A minibinder for the probable ubiquitin-conjugating enzyme E2 W-B

A lone tryptophan lies on a strand of our target, part of a hydrophobic surface it shares with phenylalanines, leucines and methionines. The target is the probable ubiquitin-conjugating enzyme E2 W-B, from Euteleostomi, and facing it is an 89-residue helical minibinder. Every structure and binding outcome here is computed, and none comes from an experiment.

Here is the target: MASMQKRLQKELLALQNDPPPGMTLNEKSVQNTITQWIVDMEGASGTLYEGEKFQLLFKFSSRYPFDSPQVSQNIKY

And here is the starting binder: MFEGYSEEMQKEAAERMKKALKRYLKENGLTLEEVKKSPKLMVKVFVPVAIKVVDEMEGQLPDGPSVMSILRFMLALGLIFDELLKEMQ

The binder meets the target mainly through its third and fourth helices. On helix 4, Val67 rests against that tryptophan, the target's Trp37, while the binder's Met68, Leu71, Met74 and Leu75 cover more of the nonpolar surface. Helix 3 runs past the target's Phe54, Val71 and Gln73. Each variant mutates the best design so far and is compared with it, and its mutations are kept only if the prediction improves.

We begin with Val43→Ile/Val67→Ile, and as a result, predicted affinity is neither gained nor lost. On helix 3, residue 43 still touches the target's Phe54 and Gln73. Residue 67 adds packing against the target's Glu11 and Tyr64 but gives up its backbone hydrogen bond to that tyrosine. There seems to be room for the extra carbons, with no net reward.

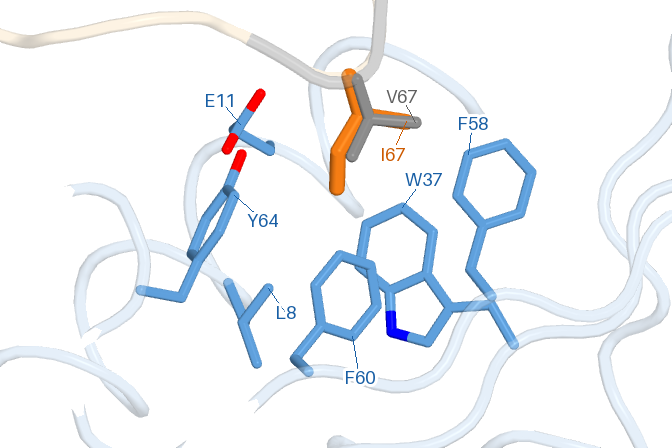
Val67→Ile, with the old side chain in gray, the new one in orange, and target residues including Trp37, Phe58 and Phe60 in blue. Throughout, dashed lines are the polar contacts of just the one model drawn; the text goes by what most predictions agree on, which may be fewer bonds.

Under Ile51→Val, on helix 3, modelled binding is essentially unaffected. The shorter side chain still reaches the target's Val71, which may be all this position needs to do here.

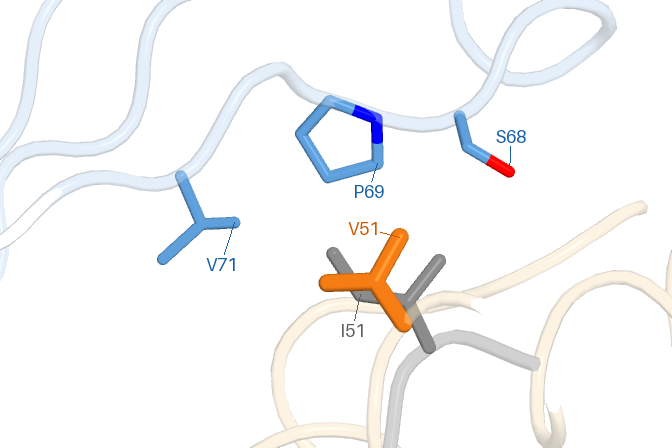
Ile51→Val beside the target's Ser68, Pro69 and Val71.

The next change is Asp63→Gln/Arg72→Ile, and the computed hold is neither tighter nor looser. The binder's loop residue 63 bonds to the target's Arg7 through its backbone, which glutamine can do as well. On helix 4, Arg72 has a salt bridge and a hydrogen bond to the target's Asp18, whereas isoleucine only grazes the target's Pro20. Those polar links appear dispensable.

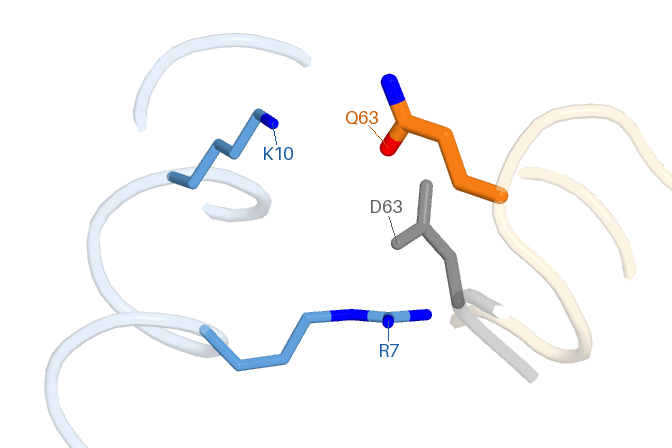
Asp63→Gln near the target's Arg7 and Lys10, with the old binder overlaid on the new pose.

Our model suggests that Arg72→Phe leaves recognition of the target about the same. The ring lies against the target's Pro20, as arginine does, and the bonds to its Asp18 are gone. Salt bridges compete with water, which could explain why losing this one costs so little.

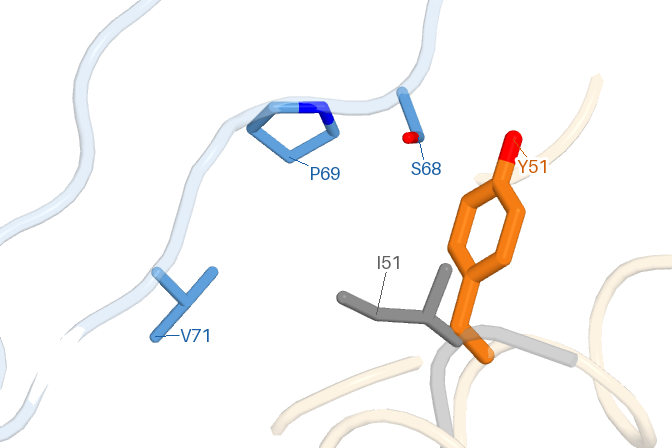
Ile51→Tyr beside the target's Ser68, Pro69 and Val71.



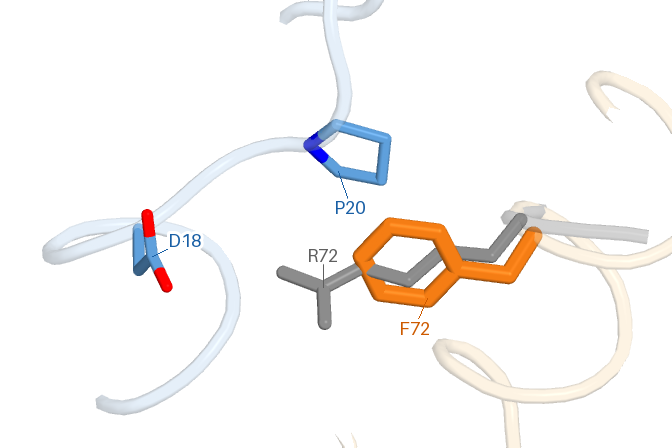
Arg72→Phe beside the target's Asp18 and Pro20.

Stepping back to the variant made just before that one, from the same starting design, we have Ile51→Tyr, and predicted affinity is lost. The tyrosine leaves the target's Val71 for its Ser68, and the binder's Lys40 loses a backbone hydrogen bond to the target's Gln73. The ring is probably too bulky for a spot that accepts isoleucine or valine.

Under Arg72→Asn, predicted binding is unaffected. Asparagine makes no bond to the target's Asp18 and hardly reaches its Pro20. With aliphatic, aromatic and small polar replacements all tolerated, binder position 72 looks permissive.

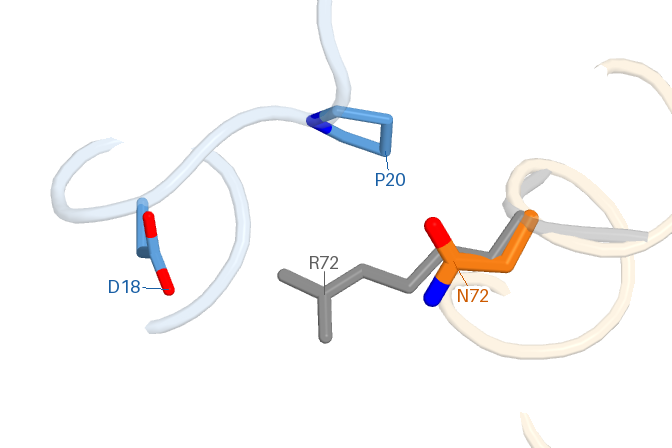
Arg72→Asn beside the target's Asp18 and Pro20.

Now the change is Val47→Ile/Glu83→Gln, and the modelled hold is tighter. The binder shifts, and residue 47, on helix 3, moves from the target's Val71 to its Phe54 and Gln73. The binder's Glu58 gains a hydrogen bond to the target's Ser68, although binder Lys40 loses its bond to target Gln73. Residue 83, on helix 4, has no lasting contact before or after. Isoleucine's longer reach is a plausible cause, but the mutations are not tested apart, and we carry both forward.

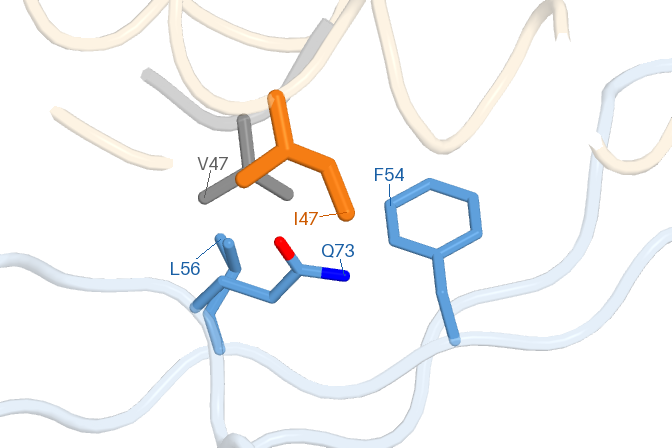
Val47→Ile among the target's Phe54, Leu56 and Gln73, with the old binder overlaid on the new pose.

Our model suggests that Met1→Pro enhances recognition of the target. Neither residue, at the binder's amino terminus, stays in touch with the target, so the contacts offer no explanation. The proline joins the best design so far.

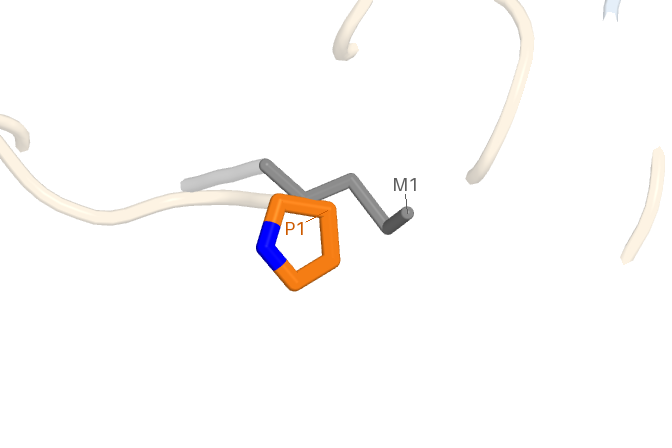
Met1→Pro, with no target residue near enough to draw.

As a result of Ile47→Tyr/Ile51→Glu, a great deal of predicted affinity is lost. Tyrosine hydrogen-bonds to the target's backbone at Gln55, Ser72 and Gln73 but leaves its Phe54. Glutamate only brushes the target's Val71, where isoleucine sits against both Val71 and Ser72. The new hydrogen bonds apparently cannot make up for the nonpolar packing given away.

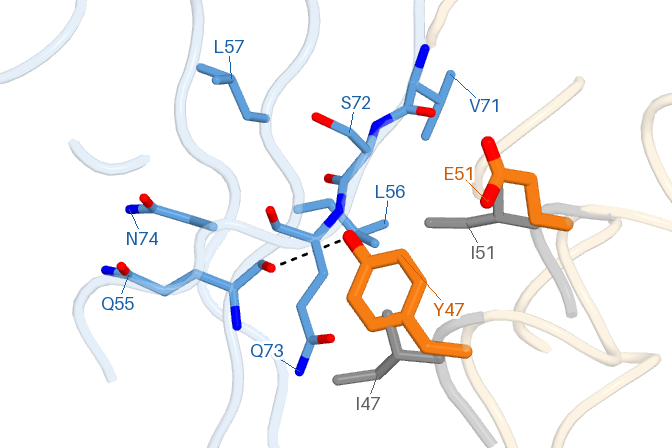
Ile47→Tyr/Ile51→Glu with target residues including Gln55, Leu56, Val71, Ser72 and Gln73.

Under Ile47→Thr/Ser66→Thr, computed binding is far worse. The binder moves, residue 47 falls back from the target's Phe54 to its Val71, and a salt bridge between binder Lys40 and target Glu52 breaks. In the loop before helix 4, the new Thr66 settles against the target's Glu11. A smaller, more polar residue 47 may be at fault, though this pair alone cannot tell us.

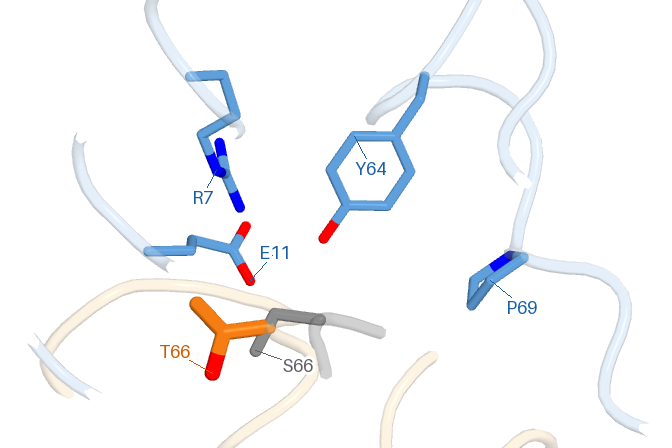
Ser66→Thr among the target's Arg7, Glu11, Tyr64 and Pro69.

We turn to Leu85→Thr, near the end of helix 4, and the predicted hold is looser. Leucine leans on the target's Leu48, while threonine finds no steady partner. The binder shifts, and its Ile47 comes off the target's Phe54. This leucine pairing probably helps keep the binder in position.

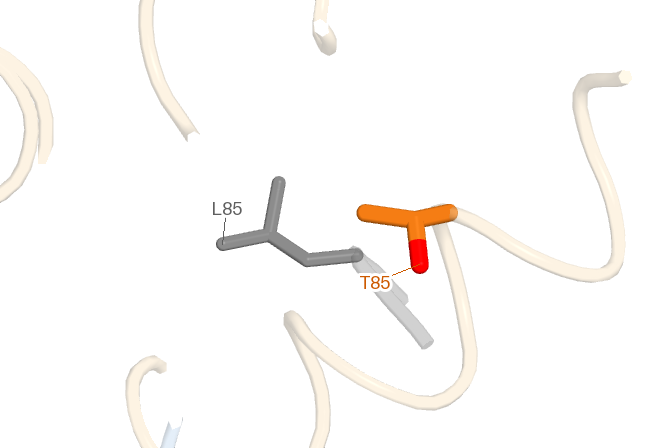
Leu85→Thr, with the old binder overlaid on the new pose and no target residue near enough to draw.

Our model suggests that Leu79→Phe, also on helix 4, enhances recognition. Leucine only skims the target's Thr47 and Tyr49, whereas phenylalanine lies against its Ala44 and Thr47. The larger ring seems to close a gap to this target loop, and we keep it.

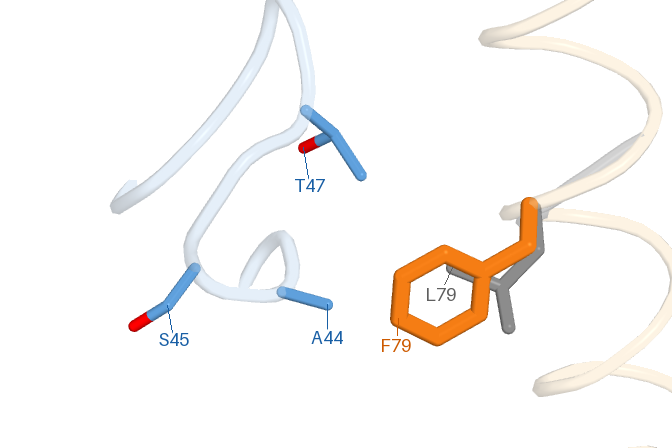
Leu79→Phe beside the target's Ala44, Ser45 and Thr47.

As a result of Phe46→Leu/Lys86→Arg, expected affinity falls sharply. On helix 3, residue 46 trades the target's Phe54 for its Tyr49. On helix 4, lysine hydrogen-bonds to the backbone of the target's Gly46 and touches its Leu48, and arginine does neither, despite carrying the same charge. The binder also moves, and either mutation could be responsible.

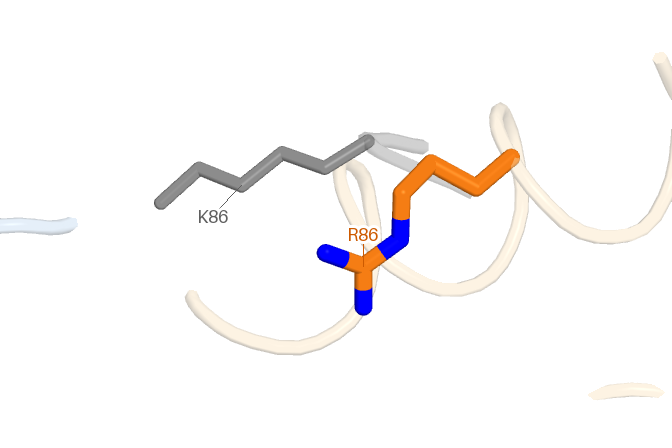
Lys86→Arg, with the old binder overlaid on the new pose and no target residue within drawing range.

Under Thr31→Ser/Ser66→Thr, predicted binding is better, and both mutations are carried forward. The binder's loop residue 31 has no stable target contact either way. At 66, threonine's added methyl group may be what turns a glancing touch into packing against the target's Glu11. We cannot divide the credit, but Thr66 is evidently tolerated, which points to Ile47→Thr as the likelier cause of the earlier loss.

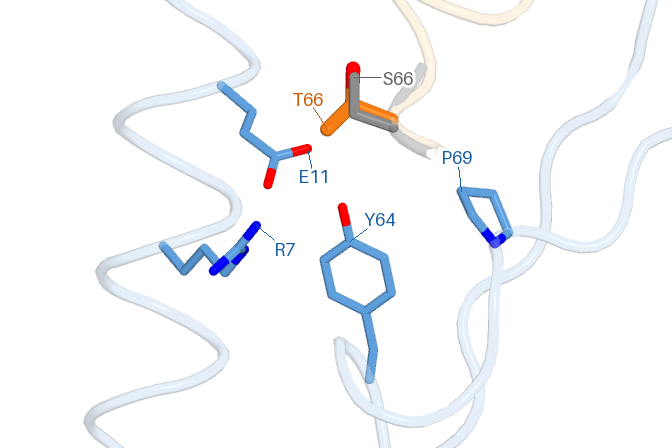
Ser66→Thr with the target's Arg7, Glu11, Tyr64 and Pro69.

The change now is Ile51→Ala, and the computed hold is looser. Alanine scarcely reaches the target's Val71 and loses its Ser72. Recall that valine is tolerated here and tyrosine is penalized, so a medium-sized, branched hydrophobic side chain seems to fit best.

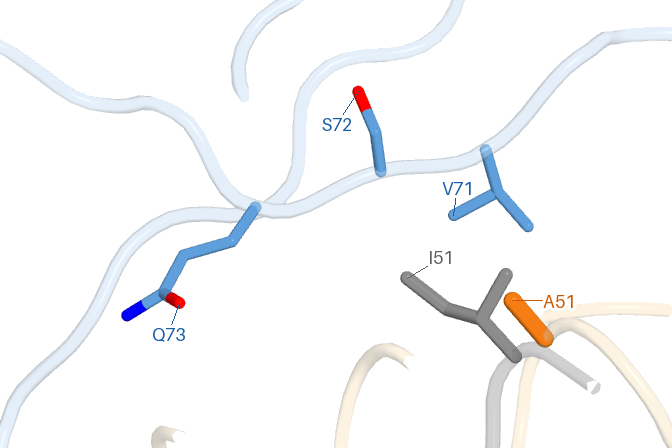
Ile51→Ala beside the target's Val71, Ser72 and Gln73.

Our model suggests that Val67→Ile/Leu75→Gln greatly hinders recognition. Residue 67 stays on the target's Trp37, Phe58 and Phe60, exchanging its Pro69 for Glu11. Residue 75 still meets the target's Met23, but swaps packing on its Pro21 for a hydrogen bond to that proline's backbone. Since Val67→Ile is part of an earlier neutral pair, suspicion falls on placing a polar amide against a nonpolar patch, though that is not tested alone.

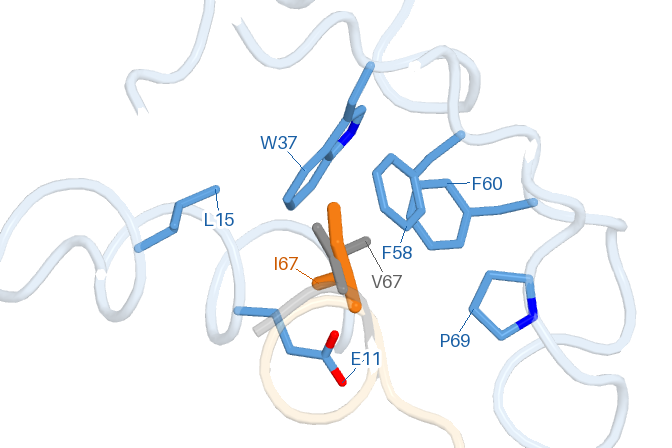
Val67→Ile among target residues including Glu11, Trp37, Phe58 and Phe60.

As a result of Pro39→Tyr/Met68→Ile, much predicted affinity is lost. Early in helix 3, residue 39 exchanges the target's Tyr49 for its Leu48. Residue 68 keeps the target's Ala14 and Leu15 but loses its Pro20. Tyrosine's bulk, isoleucine's shorter reach, or both could account for this.

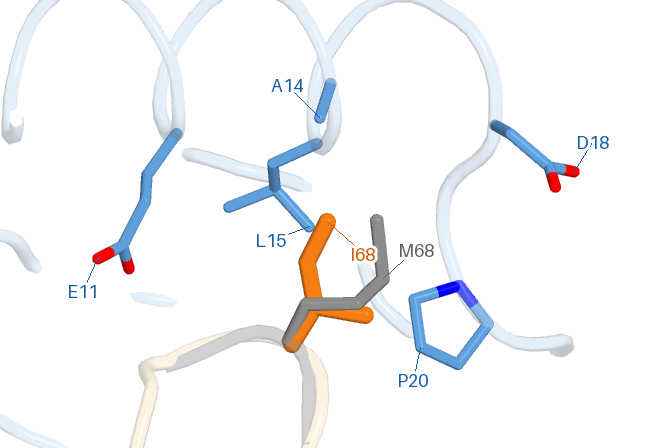
Met68→Ile with target residues including Ala14, Leu15 and Pro20.

Under Pro39→Asp, modelled binding is worse. Contact with the target's Tyr49 disappears, and the new carboxylate sits close to the target's Glu52. Repulsion between like charges probably adds to the cost of the lost packing.

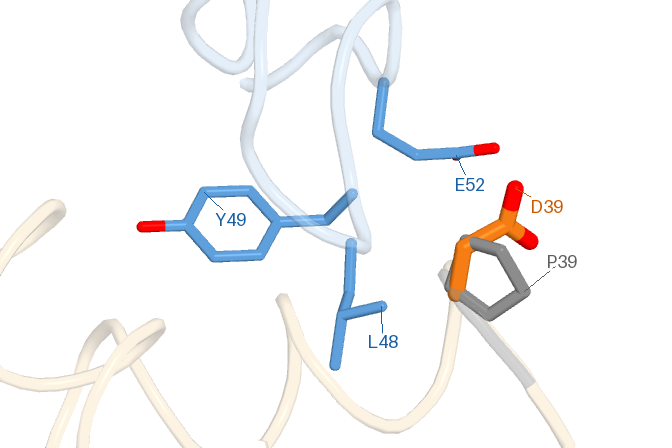
Pro39→Asp beside the target's Leu48, Tyr49 and Glu52.

With the change Met42→Tyr, on helix 3, the predicted hold is far looser. Residue 42 still touches the target's Leu48 and Tyr49, but the binder's Pro39, Phe46 and Leu71 lose the target's Tyr49, Phe54 and Met41, respectively. A rigid ring may prop apart surfaces that flexible methionine allows to close.

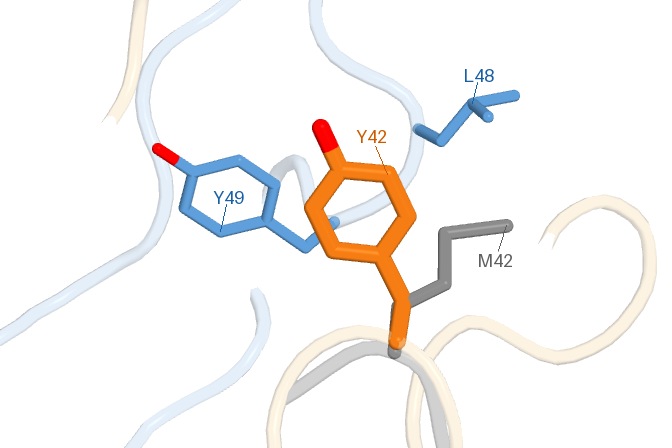
Met42→Tyr beside the target's Leu48 and Tyr49.

The best design overall therefore carries Met1→Pro/Thr31→Ser/Val47→Ile/Ser66→Thr/Leu79→Phe/Glu83→Gln. It is predicted to bind far better than the starting design, and its interface is modelled with confidence.

Here is its sequence: PFEGYSEEMQKEAAERMKKALKRYLKENGLSLEEVKKSPKLMVKVFIPVAIKVVDEMEGQLPDGPTVMSILRFMLALGFIFDQLLKEMQ

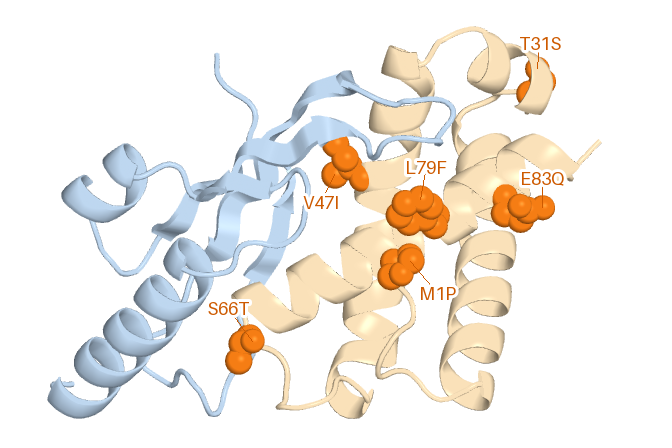
The whole final complex, with the target in pale blue, the binder in pale orange and the side chains that differ from the start as orange spheres.

So what does this target want from a binder? The predictions favor a broad hydrophobic face across two helices. On helix 4, the binder's Val67, Met68, Leu71 and Leu75 cover the target's aromatic cluster around Trp37 and the patch formed by its Leu15, Pro20 and Met23. Further along, the favored residues are phenylalanine at 79, leucine at 85 and probably lysine at 86, all facing the target's loop from Ala44 to Leu48. Threonine at binder position 66 appears to suit the target's Glu11.

On helix 3, the predictions favor proline at 39, flexible methionine at 42, probably phenylalanine at 46 and isoleucine at 47 against the target's Phe54, and a medium, branched side chain at 51. They argue against tyrosine at binder positions 42 and 51, alanine at 51, an acid near the target's Glu52, and a short polar residue at binder position 85. Paired mutations cast similar doubt on polar residues at 47 and 75. The salt bridge from binder position 72 looks optional, and on this surface the predictions generally favor well-fitted nonpolar packing over added polar bonds.